Student: The target is thiamine diphosphokinase from Actinomycetota: MRPDCRVLIVASASPEQLIGIETRPDVVIAADSGLHALLAAGWIPDRLIGDLDSADPSAVQIAAEGGAVVDRYPVGKNETDLELALAAAVDAGATEIRVVVRSDGRLDHQLANLFALAKPDWSTAEVRANVGDHVVWVVRGERRLEVEIGQHLALLPIGGPARLTTCGVAFPLANEVLSAFDGRGIANEATESVVSLGVSDGVVLVVSSPAQADDPNDTTDSVASAAQPGS

The starting binder is a nanobody: DVQLVESGGGLVQPGGSLRLSCAASGFTVRSYSMGWFRQAPGKEREFIGTIFARIDLAWYAVSEKGRFTISRDNSKNTLYLQMNSLRPEDTAVYYCARQKLPYISGGSAYWGQGTLVTVSS

A model of the two together, with the target as the first chain:
Amino acid sequence: MRPDCRVLIVASASPEQLIGIETRPDVVIAADSGLHALLAAGWIPDRLIGDLDSADPSAVQIAAEGGAVVDRYPVGKNETDLELALAAAVDAGATEIRVVVRSDGRLDHQLANLFALAKPDWSTAEVRANVGDHVVWVVRGERRLEVEIGQHLALLPIGGPARLTTCGVAFPLANEVLSAFDGRGIANEATESVVSLGVSDGVVLVVSSPAQADDPNDTTDSVASAAQPGS
Amino acid sequence: DVQLVESGGGLVQPGGSLRLSCAASGFTVRSYSMGWFRQAPGKEREFIGTIFARIDLAWYAVSEKGRFTISRDNSKNTLYLQMNSLRPEDTAVYYCARQKLPYISGGSAYWGQGTLVTVSS
């Protein structure tokens, strides 16, 4: 049995996305300009990975002096910085990988990120991402998702068809094949607070919007993670 | 008992300079990432910059880069904010804070009580 190793990867992200991280990661990896969000939050990563052409040189210096291992790659490499960070997480023995990245306005970037998350190269870890306001789970076996009743869920096979069973959704599947070219999985909805998936063959991305709840603690727009002044 | 006490605020004319101090007790400032923040009336709290645990480098909000400098005197257990080229929009209550370390989850930041800076002709 492998020991738990929780890895956080921060790519191009806003500092606000770091506020909700409640479980201490064992390893923190910055991919390219994701370093800036980490530094604004007062965090120095364990590793900084990428070609670093969009990273501020002073930020790179802070990371290095703070003890980060800096893995610089040539511009024009075949792999994205996110792919390199995912590979580094697996090489470090990750059992869980959480990715935080903003949703920018470029569709090709968003698609590339989703494909990178689903590569079989990291199938030894449970991969989850916050992509802007959306949560993406990469599901290869049994998974239980904590959701809000009525939350929209899209079930997207990737790399090929998937055979899956779902419970707790409006349009459940019972050991059925969902085609990668089929729109059947896109307009689902949680009918319970826990949605169960069992993927017996293939890989499914589960994409959801974050819950829009009344949150009395949603008072910060900074990376400081401060809850109140003067205490 | 953790305490942070800011001082050095006051009235200053546009274009002027001030140095704010944050005296810490109950912990060693070098061991934590420390931040400066400000809050203008009717606005949300705004990040200014962070100086990192165990190193003497600081990271700044883009809008403040070049005007403000964070430093630390470990022998006095004190954090500083040097503010230059002050503008009326810099008028705010300024706070220092001990920021969370990456291995600590939850909202455990310690804040000072703040010091008022007024920039007015």

Tutor: All the structures and binding effects here are computed predictions, not measurements.

Student: Numbering each chain sequentially, the first mutant is F52->R + L57->Q in the binder's CDR2. F52 rests on target L39, G42, I44 and I62, and L57 on target I62 and E65. Does this pair damage the interface?

Tutor: Yes, predicted binding suffers badly, and no reliable pose emerges. Polar side chains probably suit this largely hydrophobic patch poorly, though the blame can't be divided between the swaps.

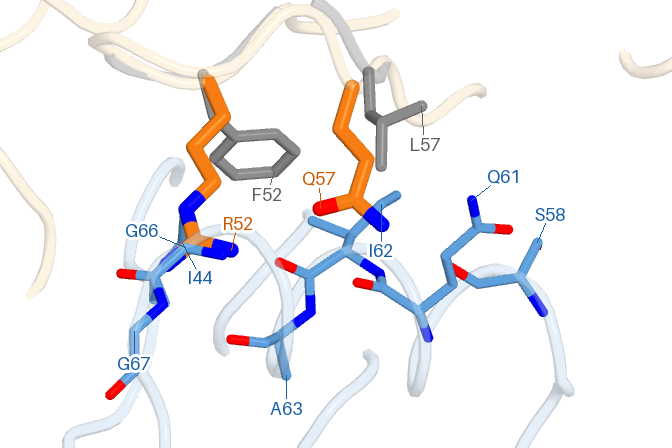
F52->R + L57->Q on the parent's pose near target I44, I62 and G66, with old side chains gray, new ones orange and target residues blue. Dashes in these pictures mark polar contacts in a single prediction; the text follows the consensus of the predictions, so the two can differ.

Student: Does L57->Y + K100->N do anything to binding? L57 lies against target I62 and E65, while K100 in CDR3 has no consistent contact.

Tutor: Yes, it weakens predicted binding and leaves the pose uncertain. Tyrosine may be too bulky for leucine's place, but either swap could be responsible.

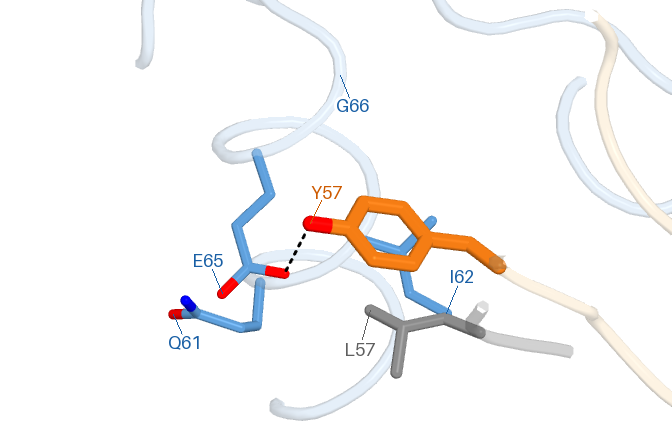
L57->Y beside target Q61, I62, E65 and G66.

Student: Where does K100->E, at that same noncontacting lysine, land relative to the parent?

Tutor: Far below it in the predictions, with no dependable pose. The contacts don't explain this. Lysine may support the loop's shape or provide a useful charge.

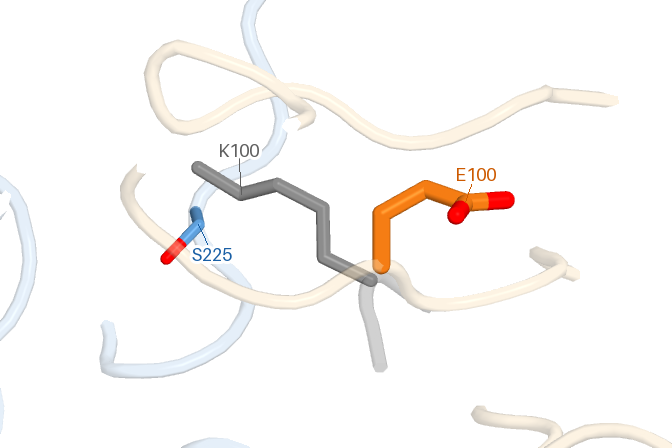
K100->E on the parent's pose, near target S225.

Student: S105 in CDR3 grazes target I21, E22 and R24. Can you tell me whether S105->A harms the interface?

Tutor: No, binding is expected to hold. The pose shifts and alanine only brushes target E22, suggesting the hydroxyl contributes little. The starting design remains the parent.

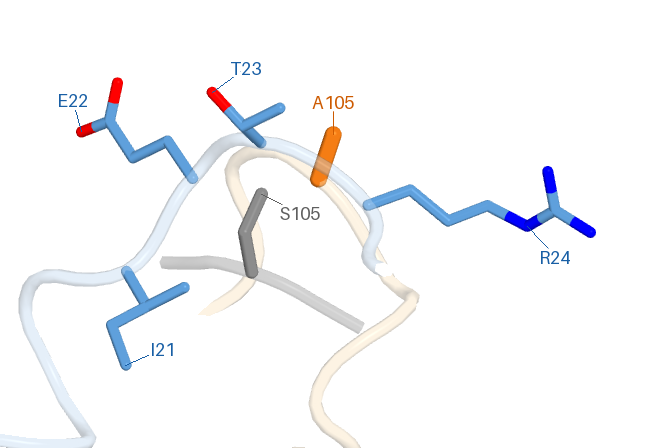
S105->A beside target I21, E22, T23 and R24.

Student: W59 in CDR2 sits against target H36, L39, A40, D56, A59 and I62. Does W59->Q affect binding at all?

Tutor: Yes, it greatly weakens modelled binding, and the binder has no convincing placement. Glutamine probably can't cover this mostly helical surface as the broad indole ring does.

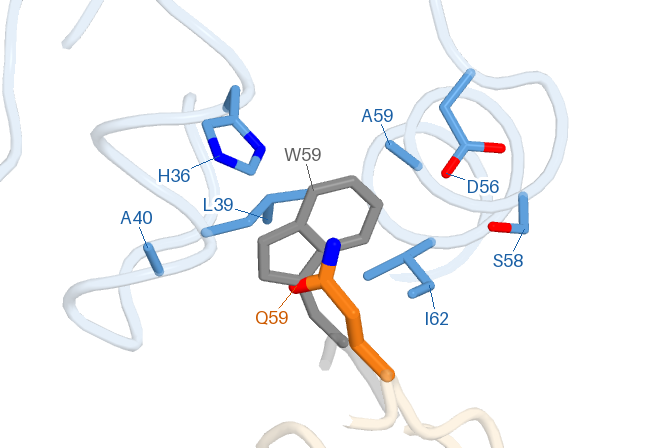
W59->Q among target H36, L39, A40, D56, A59 and I62.

Student: Where does A58->L + Q99->L land? A58 in CDR2 just reaches target I62, and Q99 in CDR3 skims target A40, A41 and G42.

Tutor: Far below the parent in predicted binding, without a trustworthy pose. Leucine might crowd position 58 or remove a useful polar group at 99, but this mutant can't distinguish the two.

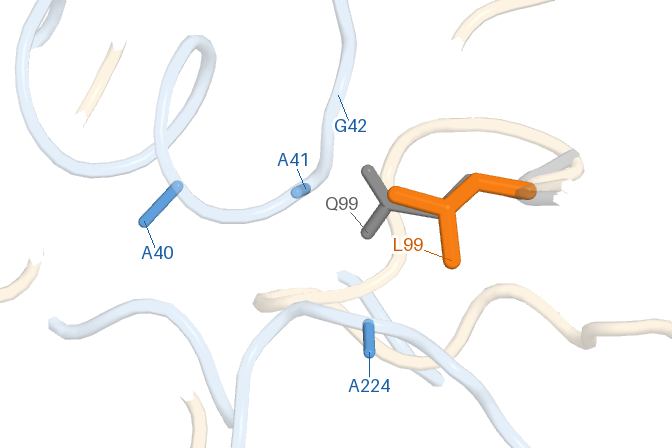
Q99->L on the parent's pose, near target A40, A41 and G42.

Student: S33 in CDR1 touches target G42 and hydrogen-bonds to its backbone, while Y103 in CDR3 leans on target R24. Does S33->K + Y103->R damage the interface?

Tutor: Yes, computed binding suffers heavily, and the pose is unresolved. Lysine may not fit serine's space, and arginine may repel target R24. Either could account for the drop.

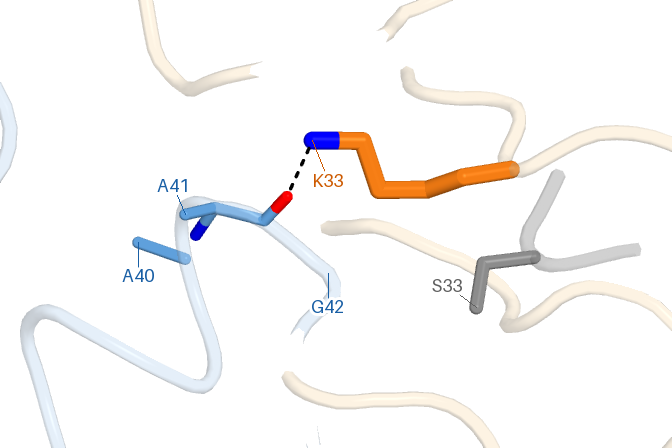
S33->K beside target A40, A41 and G42.

Student: Does S105->N + S108->Y in CDR3 change binding? S105 lightly touches target I21, E22 and R24, and S108 has no regular partner.

Tutor: Yes, it strengthens predicted binding, and this mutant becomes the parent. Y108 hydrogen-bonds to the backbone of target A40 and rests on A41, while N105 grazes target L18, I21 and W43. The pose shifts, and binder P102 loses its packing against target W43. The tyrosine's contacts are a plausible cause, but neither swap is tested alone.

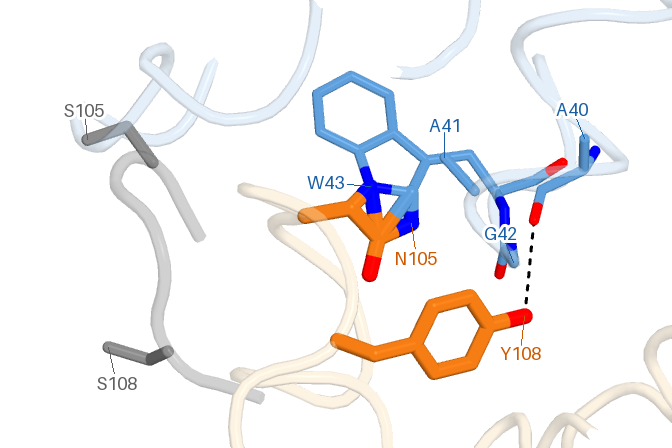
S105->N + S108->Y near target A40, A41, G42 and W43, with the old binder laid onto the new pose.

Student: Where does F52->M land against this parent? It replaces the ring lying on target L39, G42, I44 and I62.

Tutor: Far below it, the predictions say, with no reliable pose. Methionine is hydrophobic too, so the site may need the ring's flat, rigid shape.

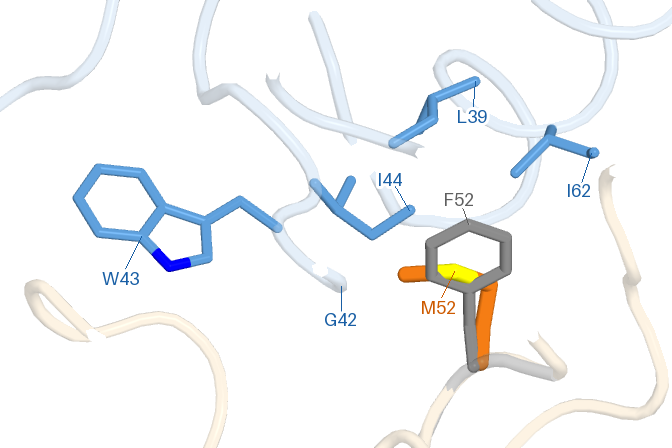
F52->M on the parent's pose, near target L39, G42, W43, I44 and I62.

Student: G106 in CDR3 brushes target L18, I19 and W43. Does G106->I hurt the interface?

Tutor: No, predicted binding holds about level. Isoleucine settles against target I21 and W43, and binder N105 and G107 gain hydrogen bonds to the backbones of target E22 and A41, respectively. Losing glycine's flexibility may offset these contacts. The swap isn't kept.

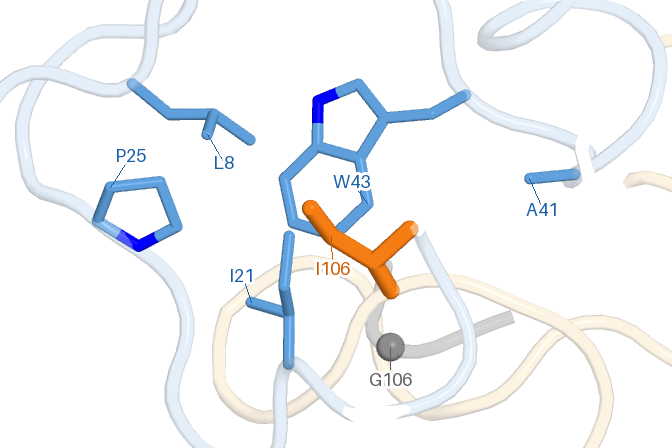
G106->I near target I21, A41 and W43, with the old binder laid onto the new pose.

Student: Back at the ring on target L39, G42, I44 and I62, does F52->L do anything to binding?

Tutor: Yes, it sharply weakens computed binding and leaves the placement in doubt. As with methionine, a hydrophobic side chain without the ring seems insufficient.

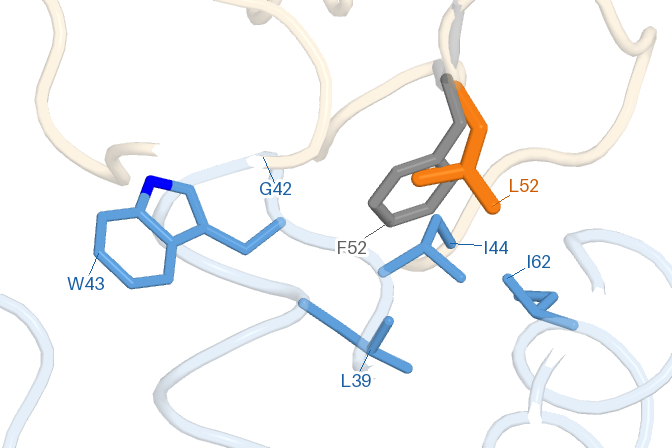
F52->L on the parent's pose, near target L39, G42, W43, I44 and I62.

Student: Where does S33->D fall relative to the parent? That serine hydrogen-bonds to the backbone of target G42.

Tutor: Far below it in the predictions, with no credible pose. Aspartate is larger, charged and normally unable to donate a side-chain hydrogen bond. A need for something small and neutral would also fit the mutant carrying S33->K.

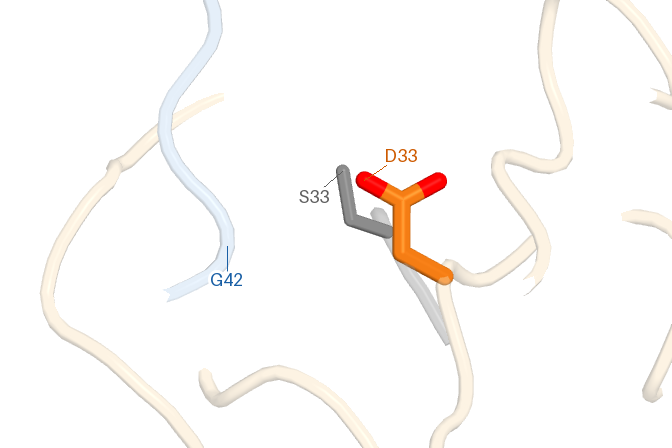
S33->D beside target G42.

Student: L101 in CDR3 has no lasting contact with the target. Would L101->D damage the interface?

Tutor: No, it is predicted to benefit binding, and this mutant becomes the parent. Aspartate makes no steady contact either, so the contacts don't explain the gain. An effect on loop shape or charge is possible.

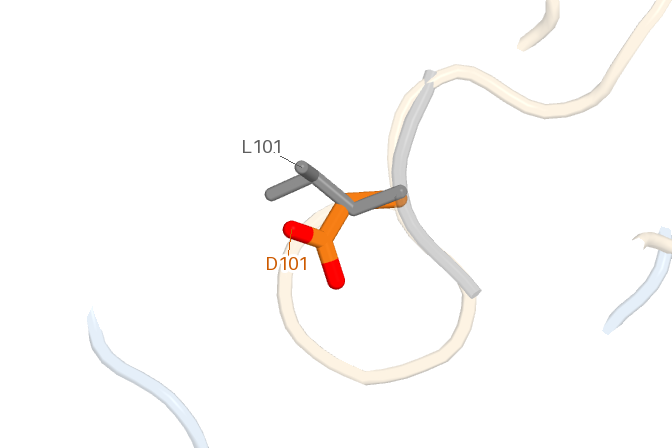
L101->D with the old binder laid onto the new pose and no target residue close enough to draw.

Student: N105 in the parent only skims target L18, I19, I21 and W43. Does N105->P affect binding at all?

Tutor: Yes, it greatly strengthens predicted binding, and the swap is kept. Proline nestles against target L8, I21, P25 and W43. Binder I104 gains packing against target I21 and T23, and W59 a hydrogen bond to target S58, although binder K65 loses its salt bridge to target D56. Proline probably fills a hydrophobic hollow while stiffening the loop, which serine, alanine and asparagine do less well.

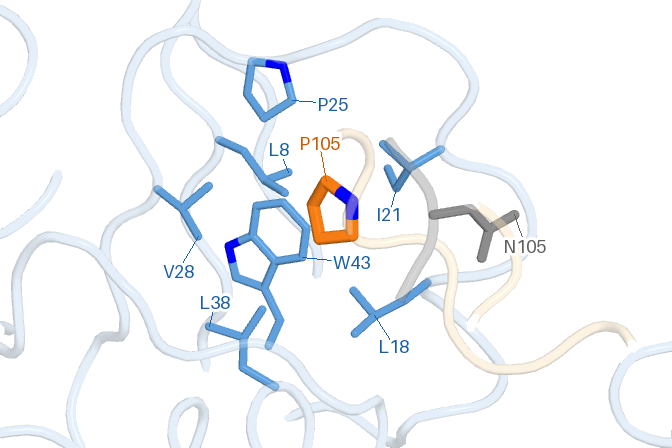
N105->P among target L8, I21, P25 and W43.

Student: Which design comes out best overall?

Tutor: The one carrying L101->D + S105->P + S108->Y relative to the start. Its predicted binding is far better than the start's, and its interface is modelled with confidence: DVQLVESGGGLVQPGGSLRLSCAASGFTVRSYSMGWFRQAPGKEREFIGTIFARIDLAWYAVSEKGRFTISRDNSKNTLYLQMNSLRPEDTAVYYCARQKDPYIPGGYAYWGQGTLVTVSS

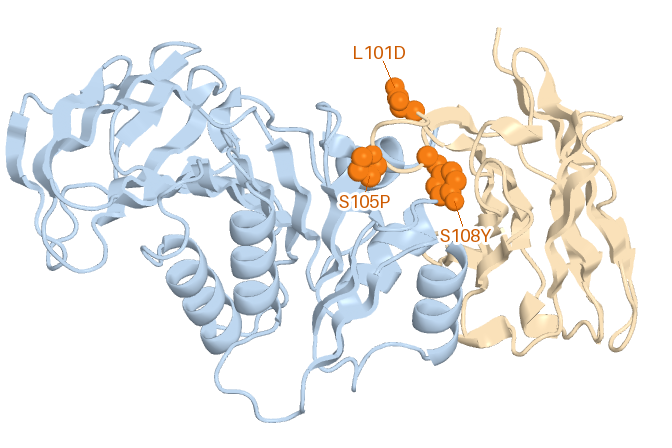
The whole final complex, with the target pale blue, the binder pale orange and side chains that differ from the start as orange spheres.

Student: What does this target want from a binder?

Tutor: The predictions favor aromatic rings at binder F52 and W59, covering the target patch around L39 and I62, flanked by binder F47 and L57. They favor a small hydrogen-bond donor at S33, facing the backbone of target G42. In CDR3, they favor proline at 105 against target L8, I21, P25 and W43, with Y103 and I104 along the target loop from I21 to R24. Binder Y108 on target A40 and A41 probably helps too.

They disfavor methionine or leucine at binder position 52, glutamine at 59, aspartate at 33, and leucines at 58 and 99 together. Charge depends on position: an acidic residue is favored at 101 but strongly disfavored in place of K100, although neither position steadily touches the target.